# Designing a nanobody against Csm2

The target is the CRISPR system Cms protein Csm2 from Chromatiaceae.

Target sequence: MDLSRVRFGANLEAQLFNEVAQRCAKTISESNQRCNKPSQLRRFYDELLMWVAKVEQAPERFAEYRPFILMLNAKAAYAKGRDLVDANFVALLNHCLRQAEDAKTLGQVKLFLEAFLGFYKAERPREN

Starting nanobody, numbered sequentially rather than by an antibody scheme: EVQLVESGGGLVQPGGSLRLSCAASGFLSILFYPIGWVRRAPGKGEELVAYIVAVAGLTDYADSVKGRFTISADISKNTAYLQMNSLRVEDTAVYYCAKLSFMFGLTPDHWGQGTLVTVSS

In silico complex, binder last:
Amino acid sequence: MDLSRVRFGANLEAQLFNEVAQRCAKTISESNQRCNKPSQLRRFYDELLMWVAKVEQAPERFAEYRPFILMLNAKAAYAKGRDLVDANFVALLNHCLRQAEDAKTLGQVKLFLEAFLGFYKAERPREN
Amino acid sequence: EVQLVESGGGLVQPGGSLRLSCAASGFLSILFYPIGWVRRAPGKGEELVAYIVAVAGLTDYADSVKGRFTISADISKNTAYLQMNSLRVEDTAVYYCAKLSFMFGLTPDHWGQGTLVTVSS
Repeated sequence: MDLSRVRFGANLEAQLFNEVAQRCAKTISESNQRCNKPSQLRRFYDELLMWVAKVEQAPERFAEYRPFILMLNAKAAYAKGRDLVDANFVALLNHCLRQAEDAKTLGQVKLFLEAFLGFYKAERPREN
Repeated sequence: EVQLVESGGGLVQPGGSLRLSCAASGFLSILFYPIGWVRRAPGKGEELVAYIVAVAGLTDYADSVKGRFTISADISKNTAYLQMNSLRVEDTAVYYCAKLSFMFGLTPDHWGQGTLVTVSS
């Protein structure tokens, strides 16, 4: 899976929350029809939102929260072992979360995954 | 609780300028959400005139206001602004600040109370 355009920090690509997110959604929607249900992918985003809320209230505590944000990678690996998500989703999530190094990049990662899930629902519209 | 409070509306002559402010309070940080301005005029539907993604440094505008309106944000004040220049009678509307979501095609999920802008001679 090509993740080279999924970049956060300074100088964001104008298409990051549109074309880039849409391509990721298409690739993952096509990679394994027996896993990656929209509800399964949404659970990782919903858990990330809990950490975003904490950082929103106390951005100076980001370093305290970062280990728990990165634990989502372990949860995704566990879900992959149970055939709930595949290697492409795990790779996307890991690639995004390792770039969340402060409140600003966490916010960019959150918005990217939000856009990704919006496009993903359109790719698999009759699944929960 | 999310609160968006608009200000800066008023009566202005055609060709004039106004600056609208949207102060976000409660648990909302405008760093993490797209913030937009939506207007409603009598007998017309809603129009998203501008939005900003402060954390990404991205802005966009409706064709009806490009070159005349500028959206900006001051993260330290948790406030978004809409600078409206070269105002026209057809810009007369109630302007709402809104929290938007990419998950639903940039539709608002929270709104302020609105501020009235009247452009007339």

All structures and binding effects described here are computed predictions, not laboratory measurements.

## 1. p.Tyr33His

In the binder's CDR1, Tyr33 hydrogen-bonds to target Glu56. Histidine brings a predicted gain, and this variant becomes the template. His33 keeps the bond, so its smaller ring may simply fit better.

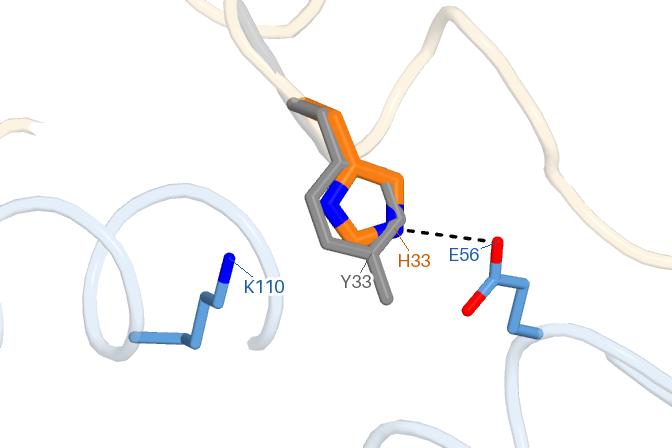
The p.Tyr33His site, with the old side chain gray, the new one orange, and target Glu56 and Lys110 blue. Throughout, dashed lines are the polar contacts of just the one model drawn; a bond that most other predictions lack is treated as absent in the text.

## 2. p.Val55Ala, p.Ala56Ser and p.Phe102Leu

In CDR2, Val55 lies against target Lys104, Gly107 and Gln108, and Ala56 against target Phe17. CDR3's Phe102 contacts target Phe17, Leu111, Glu114 and Ala115.

The result is a predicted loss, so the template stays. Ala55 keeps only a backbone hydrogen bond to Gln108, Ser56 shifts to target Leu12, and Leu102 retains its predecessor's partners. Binder Phe27 and Leu31 gain contacts. No single mutation can be blamed.

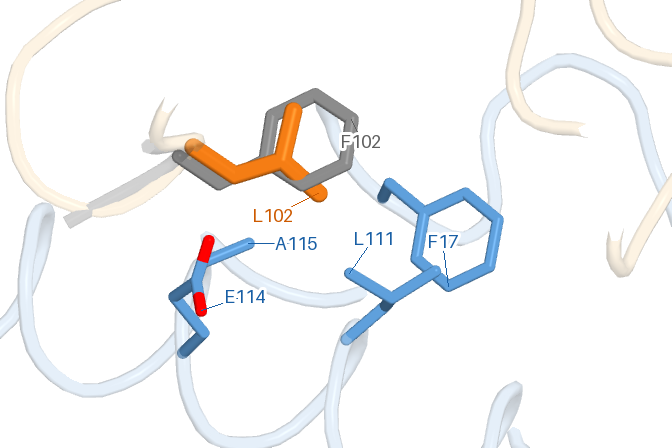
The p.Phe102Leu site with target Phe17, Leu111, Glu114 and Ala115.

## 3. p.Phe102Leu

This variant changes only binder Phe102, whose ring spans target Phe17 and the helix bearing Leu111. Again a loss is predicted. Leu102 holds the helix and the backbone bond to target Glu114 but loses Phe17, while binder Val55 picks up Leu111. Leucine may fill this hydrophobic patch less completely in this template.

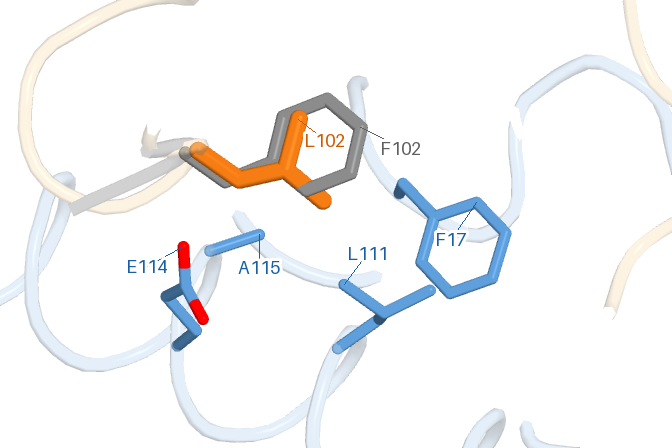
Target Phe17, Leu111, Glu114 and Ala115 around p.Phe102Leu.

## 4. p.Phe27Ile, p.Phe32Tyr and p.His33Asn

All three CDR1 residues meet target Glu56: Phe27 grazes it, His33 hydrogen-bonds to it, and Phe32 rests against it and target Ala103 and Gly107.

Together the mutations give a predicted loss. Ile27 remains peripheral and Tyr32 keeps the same neighbors, but Asn33 bonds to target Lys110 instead, and binder Ser29 loses its backbone bond to Glu56. Poorer anchoring at Glu56 is a plausible cause.

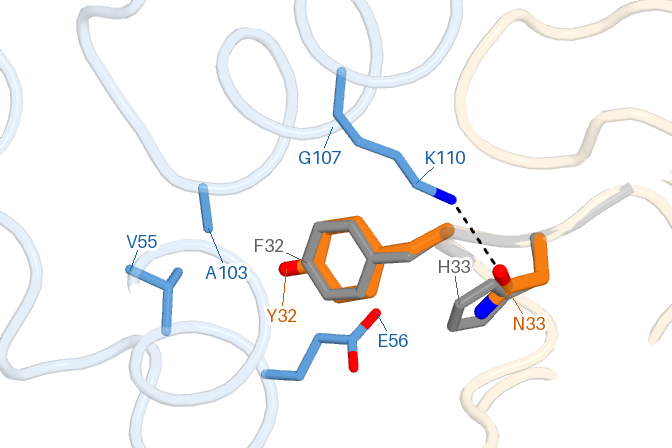
The p.Phe32Tyr and p.His33Asn sites with target Val55, Glu56, Ala103, Gly107 and Lys110.

## 5. p.Phe32Lys and p.His33Tyr

Lysine replaces the binder ring lying against target Glu56, Ala103 and Gly107, while His33, bonded to Glu56, reverts to tyrosine. The predicted loss is large, and no reliable binding arrangement emerges. Since the starting design accommodates Tyr33, suspicion falls mainly on placing a charge in a largely nonpolar site.

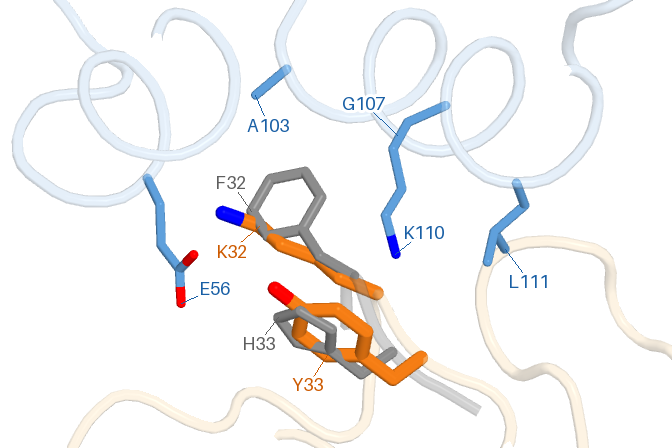
The p.Phe32Lys and p.His33Tyr sites with target Glu56, Ala103, Gly107, Lys110 and Leu111.

## 6. p.Ala56Leu and p.Met103Tyr

Binder Ala56 touches target Phe17, and CDR3's Met103 lies among target Arg42, Tyr45, Glu114 and Leu117. Enlarging both produces a large predicted loss, leaving the nanobody's placement uncertain. Leucine could crowd CDR2, or a rigid tyrosine ring could fit poorly where flexible methionine adapts.

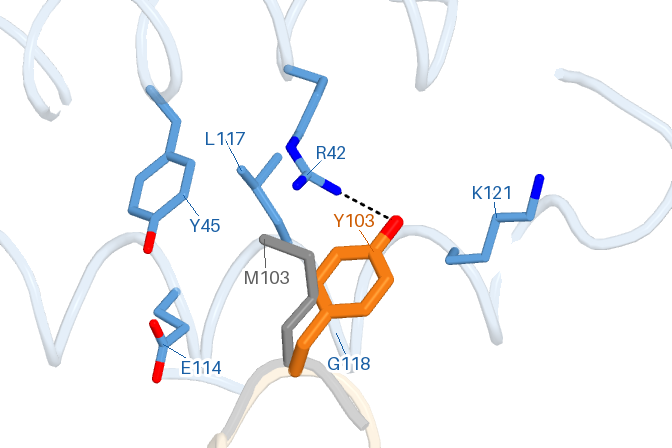
The p.Met103Tyr site with target Arg42, Tyr45, Glu114, Leu117, Gly118 and Lys121.

## 7. p.Ser29Lys and p.Val55His

Binder Ser29 and Val55 nestle against target Glu56 and Gln108, respectively, each making a backbone hydrogen bond. A large predicted loss follows, with no trustworthy complex to inspect. Backbone bonds require a close approach, which either larger side chain might obstruct.

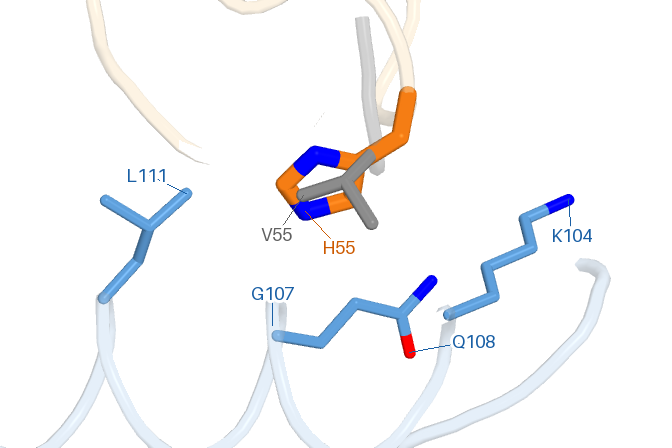
The p.Val55His site with target Lys104, Gly107, Gln108 and Leu111.

## 8. p.Val55Ala, p.Ala56Leu and p.Asp109Thr

Binder Val55 sits on the target helix at Gln108, Ala56 meets target Phe17, and CDR3's Asp109 has no consistent target partner. This combination shows a large predicted loss and cannot be placed with confidence. It shares p.Ala56Leu with variant 6, suggesting limited room there, although neither variant isolates that mutation.

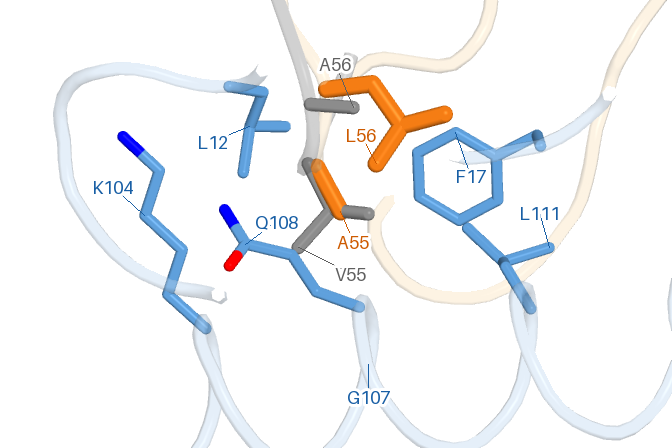
The p.Val55Ala and p.Ala56Leu sites with target Leu12, Phe17, Lys104, Gly107, Gln108 and Leu111.

## 9. p.Phe102His

Binder Phe102, covering target Phe17, Leu111 and Ala115, becomes a smaller, polar ring. The prediction is a large loss, without a dependable bound structure. Burying histidine's nitrogens against this mostly hydrophobic surface probably sacrifices hydrogen bonds to water without replacing them.

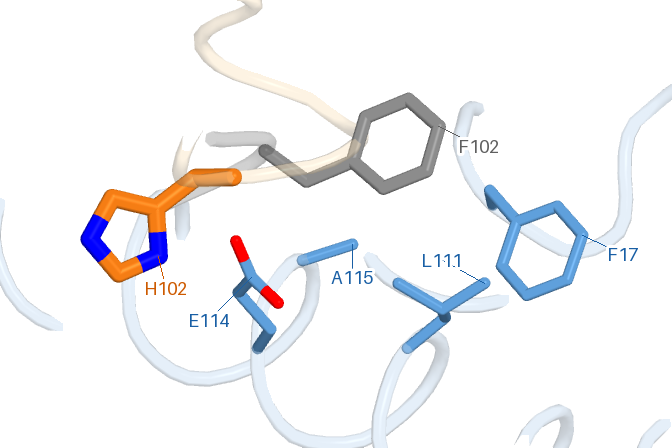
The p.Phe102His variant laid onto the template's pose, with target Phe17, Leu111, Glu114 and Ala115.

## 10. p.Val55Ala

Binder Val55, against target Lys104, Gly107 and Gln108, is now shortened on its own. A predicted gain makes this the new template.

Ala55 gives up that packing but keeps the backbone bond to Gln108. Meanwhile, binder Phe27 reaches target Gln57, and binder Leu31 meets target Ala103 and Lys104. A smaller residue may let CDR1 settle closer. The losses in variants 2 and 8 therefore seem to involve their other mutations.

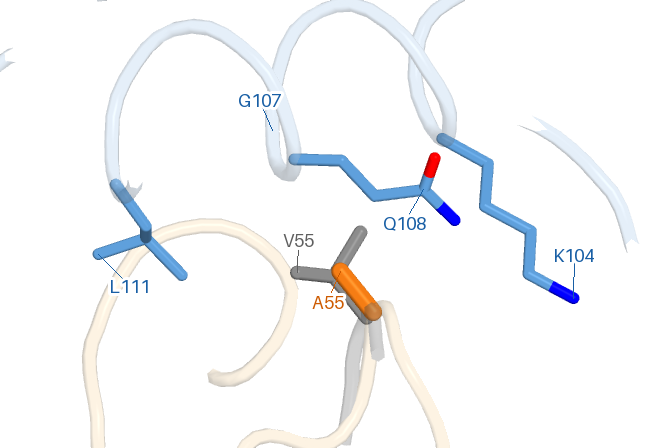
The p.Val55Ala site with target Lys104, Gly107, Gln108 and Leu111.

## 11. p.Phe102Leu

In the Ala55 template, binder Phe102 still contacts target Phe17, Leu111, Glu114 and Ala115. Leucine here causes a large predicted loss. It retains all those partners and the backbone bond to Glu114, so the contacts do not explain the result.

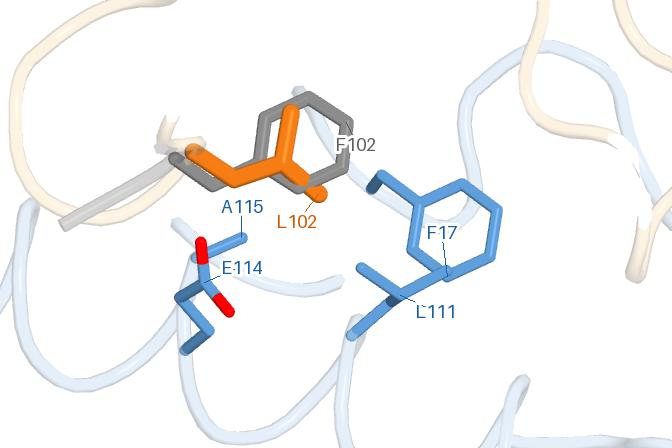
A close view of p.Phe102Leu beside target Phe17, Leu111, Glu114 and Ala115.

## 12. p.Pro34Ala and p.Gly57Asp

CDR1's Pro34 rests on target Leu111, whereas CDR2's Gly57 makes no lasting contact. The pair yields a predicted gain, and both enter the template. Ala34 only brushes Leu111, and Asp57 just reaches target Lys104. Charge attraction or relief of proline's backbone constraint could contribute, but the two cannot be separated.

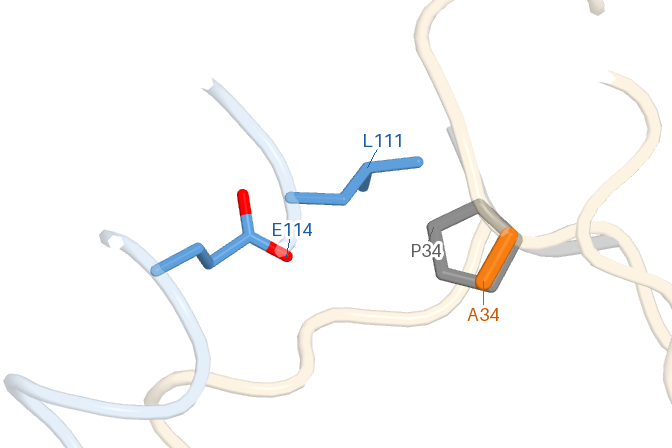
The p.Pro34Ala site with target Leu111 and Glu114.

## 13. p.Phe102Leu

With Ala34 and Asp57 in place, leucine again replaces the binder ring over target Phe17, Leu111, Glu114 and Ala115. Predicted binding is essentially unchanged, and the template keeps Phe102. Leu102 preserves those contacts, and binder Met103 gains one with Glu114. The cost of this mutation apparently depends on the surrounding sequence.

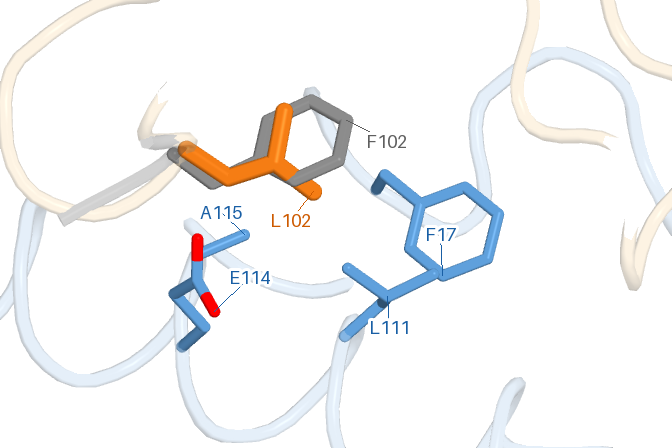
Target Phe17, Leu111, Glu114 and Ala115 at the p.Phe102Leu site.

## 14. p.Phe32Lys

Binder Phe32 now sits among target Val52, Val55, Glu56, Ala103, Leu106 and Gly107, with a backbone bond to Lys110. Lysine alone is enough for a large predicted loss, and the binding arrangement becomes uncertain. This supports the reading of variant 5: despite nearby Glu56, the pocket seems too hydrophobic for a charge.

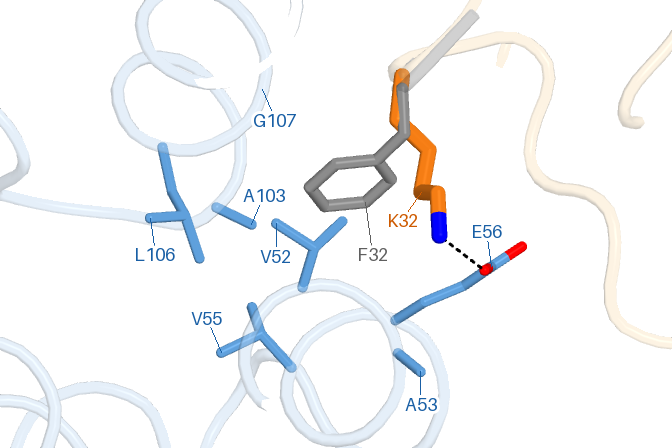
The p.Phe32Lys site with target Val52, Ala53, Val55, Glu56, Ala103, Leu106 and Gly107.

## 15. p.Leu28Thr, p.Val53Leu and p.Phe102Leu

CDR1's Leu28 skims target Glu56, while CDR2's Val53 and CDR3's Phe102 both contact target Phe17. The outcome is a predicted gain, and all three mutations join the template.

Thr28 stays marginal. Leu102 keeps its helix contacts but leaves Phe17, which Leu53 still touches. Binder Ala55 now presses against target Gly107 and Gln108, and binder Asp57 forms a salt bridge with target Lys104, although binder Ala56 loses a contact with target Leu12. The longer Leu53 may compensate for the smaller Leu102, but the credit belongs to the combination.

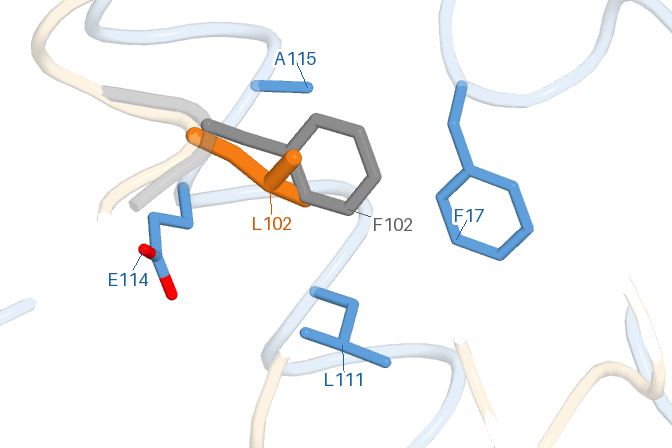
The p.Phe102Leu mutation alongside target Phe17, Leu111, Glu114 and Ala115.

## 16. p.Leu31Arg and p.Leu53Arg

Binder Leu31 lies against target Ala103 and Lys104, and Leu53 against target Phe17. Two arginines bring a large predicted loss, with no credible docking. Arg31 may be repelled by Lys104, and Arg53 may bury a charge in a hydrophobic patch.

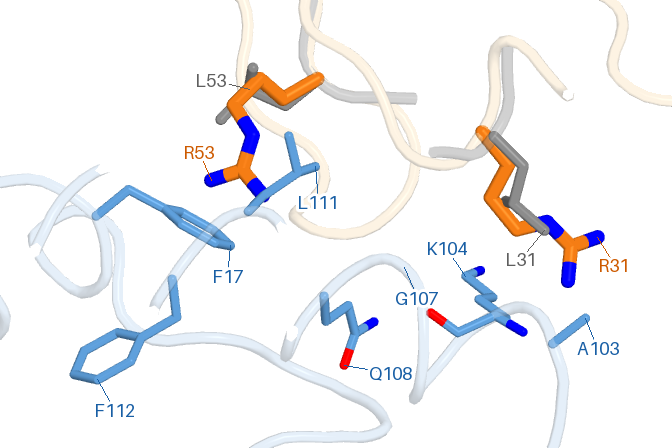
The p.Leu53Arg and p.Leu31Arg variant laid onto the template's pose, with target Phe17, Ala103, Lys104, Gly107, Gln108, Leu111 and Phe112.

## The resulting design

Variant 15 is the best overall, with a confidently modelled interface and a large predicted gain over the start. It carries p.Leu28Thr, p.Tyr33His, p.Pro34Ala, p.Val53Leu, p.Val55Ala, p.Gly57Asp and p.Phe102Leu.

Final sequence: EVQLVESGGGLVQPGGSLRLSCAASGFTSILFHAIGWVRRAPGKGEELVAYILAAADLTDYADSVKGRFTISADISKNTAYLQMNSLRVEDTAVYYCAKLSLMFGLTPDHWGQGTLVTVSS

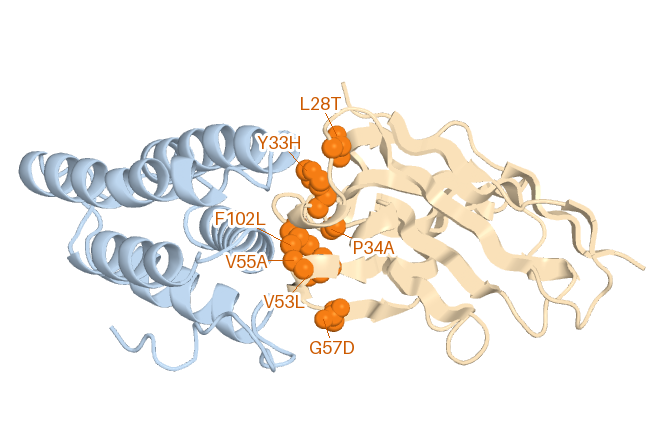
The whole final complex, with the target pale blue, the binder pale orange, and side chains that differ from the start as orange spheres.

## What this target wants

The predictions favor hydrophobic anchors from all three loops. In CDR1, Phe32 occupies the pocket by target Val52 and Leu106, and Leu31 covers target Ala103. In CDR2, Leu53, Ala56 and Leu58 surround target Phe17. In CDR3, Met103 meets target Tyr45 and Leu117, while position 102 covers target Leu111 and Ala115. Phenylalanine is the more dependable choice at 102, since leucine is tolerated only in some backgrounds.

The favored polar contacts join binder Ser29 and His33 to target Glu56, and binder Asp57 to target Lys104. Alanine is preferred at binder position 55, with its backbone bond to target Gln108.

The predictions argue against lysine at binder position 32 and histidine at 102. With less certainty, because the mutations come in groups, they also discourage arginine at 31 and 53, asparagine at 33, and bulkier side chains at 29, 55, 56 and 103.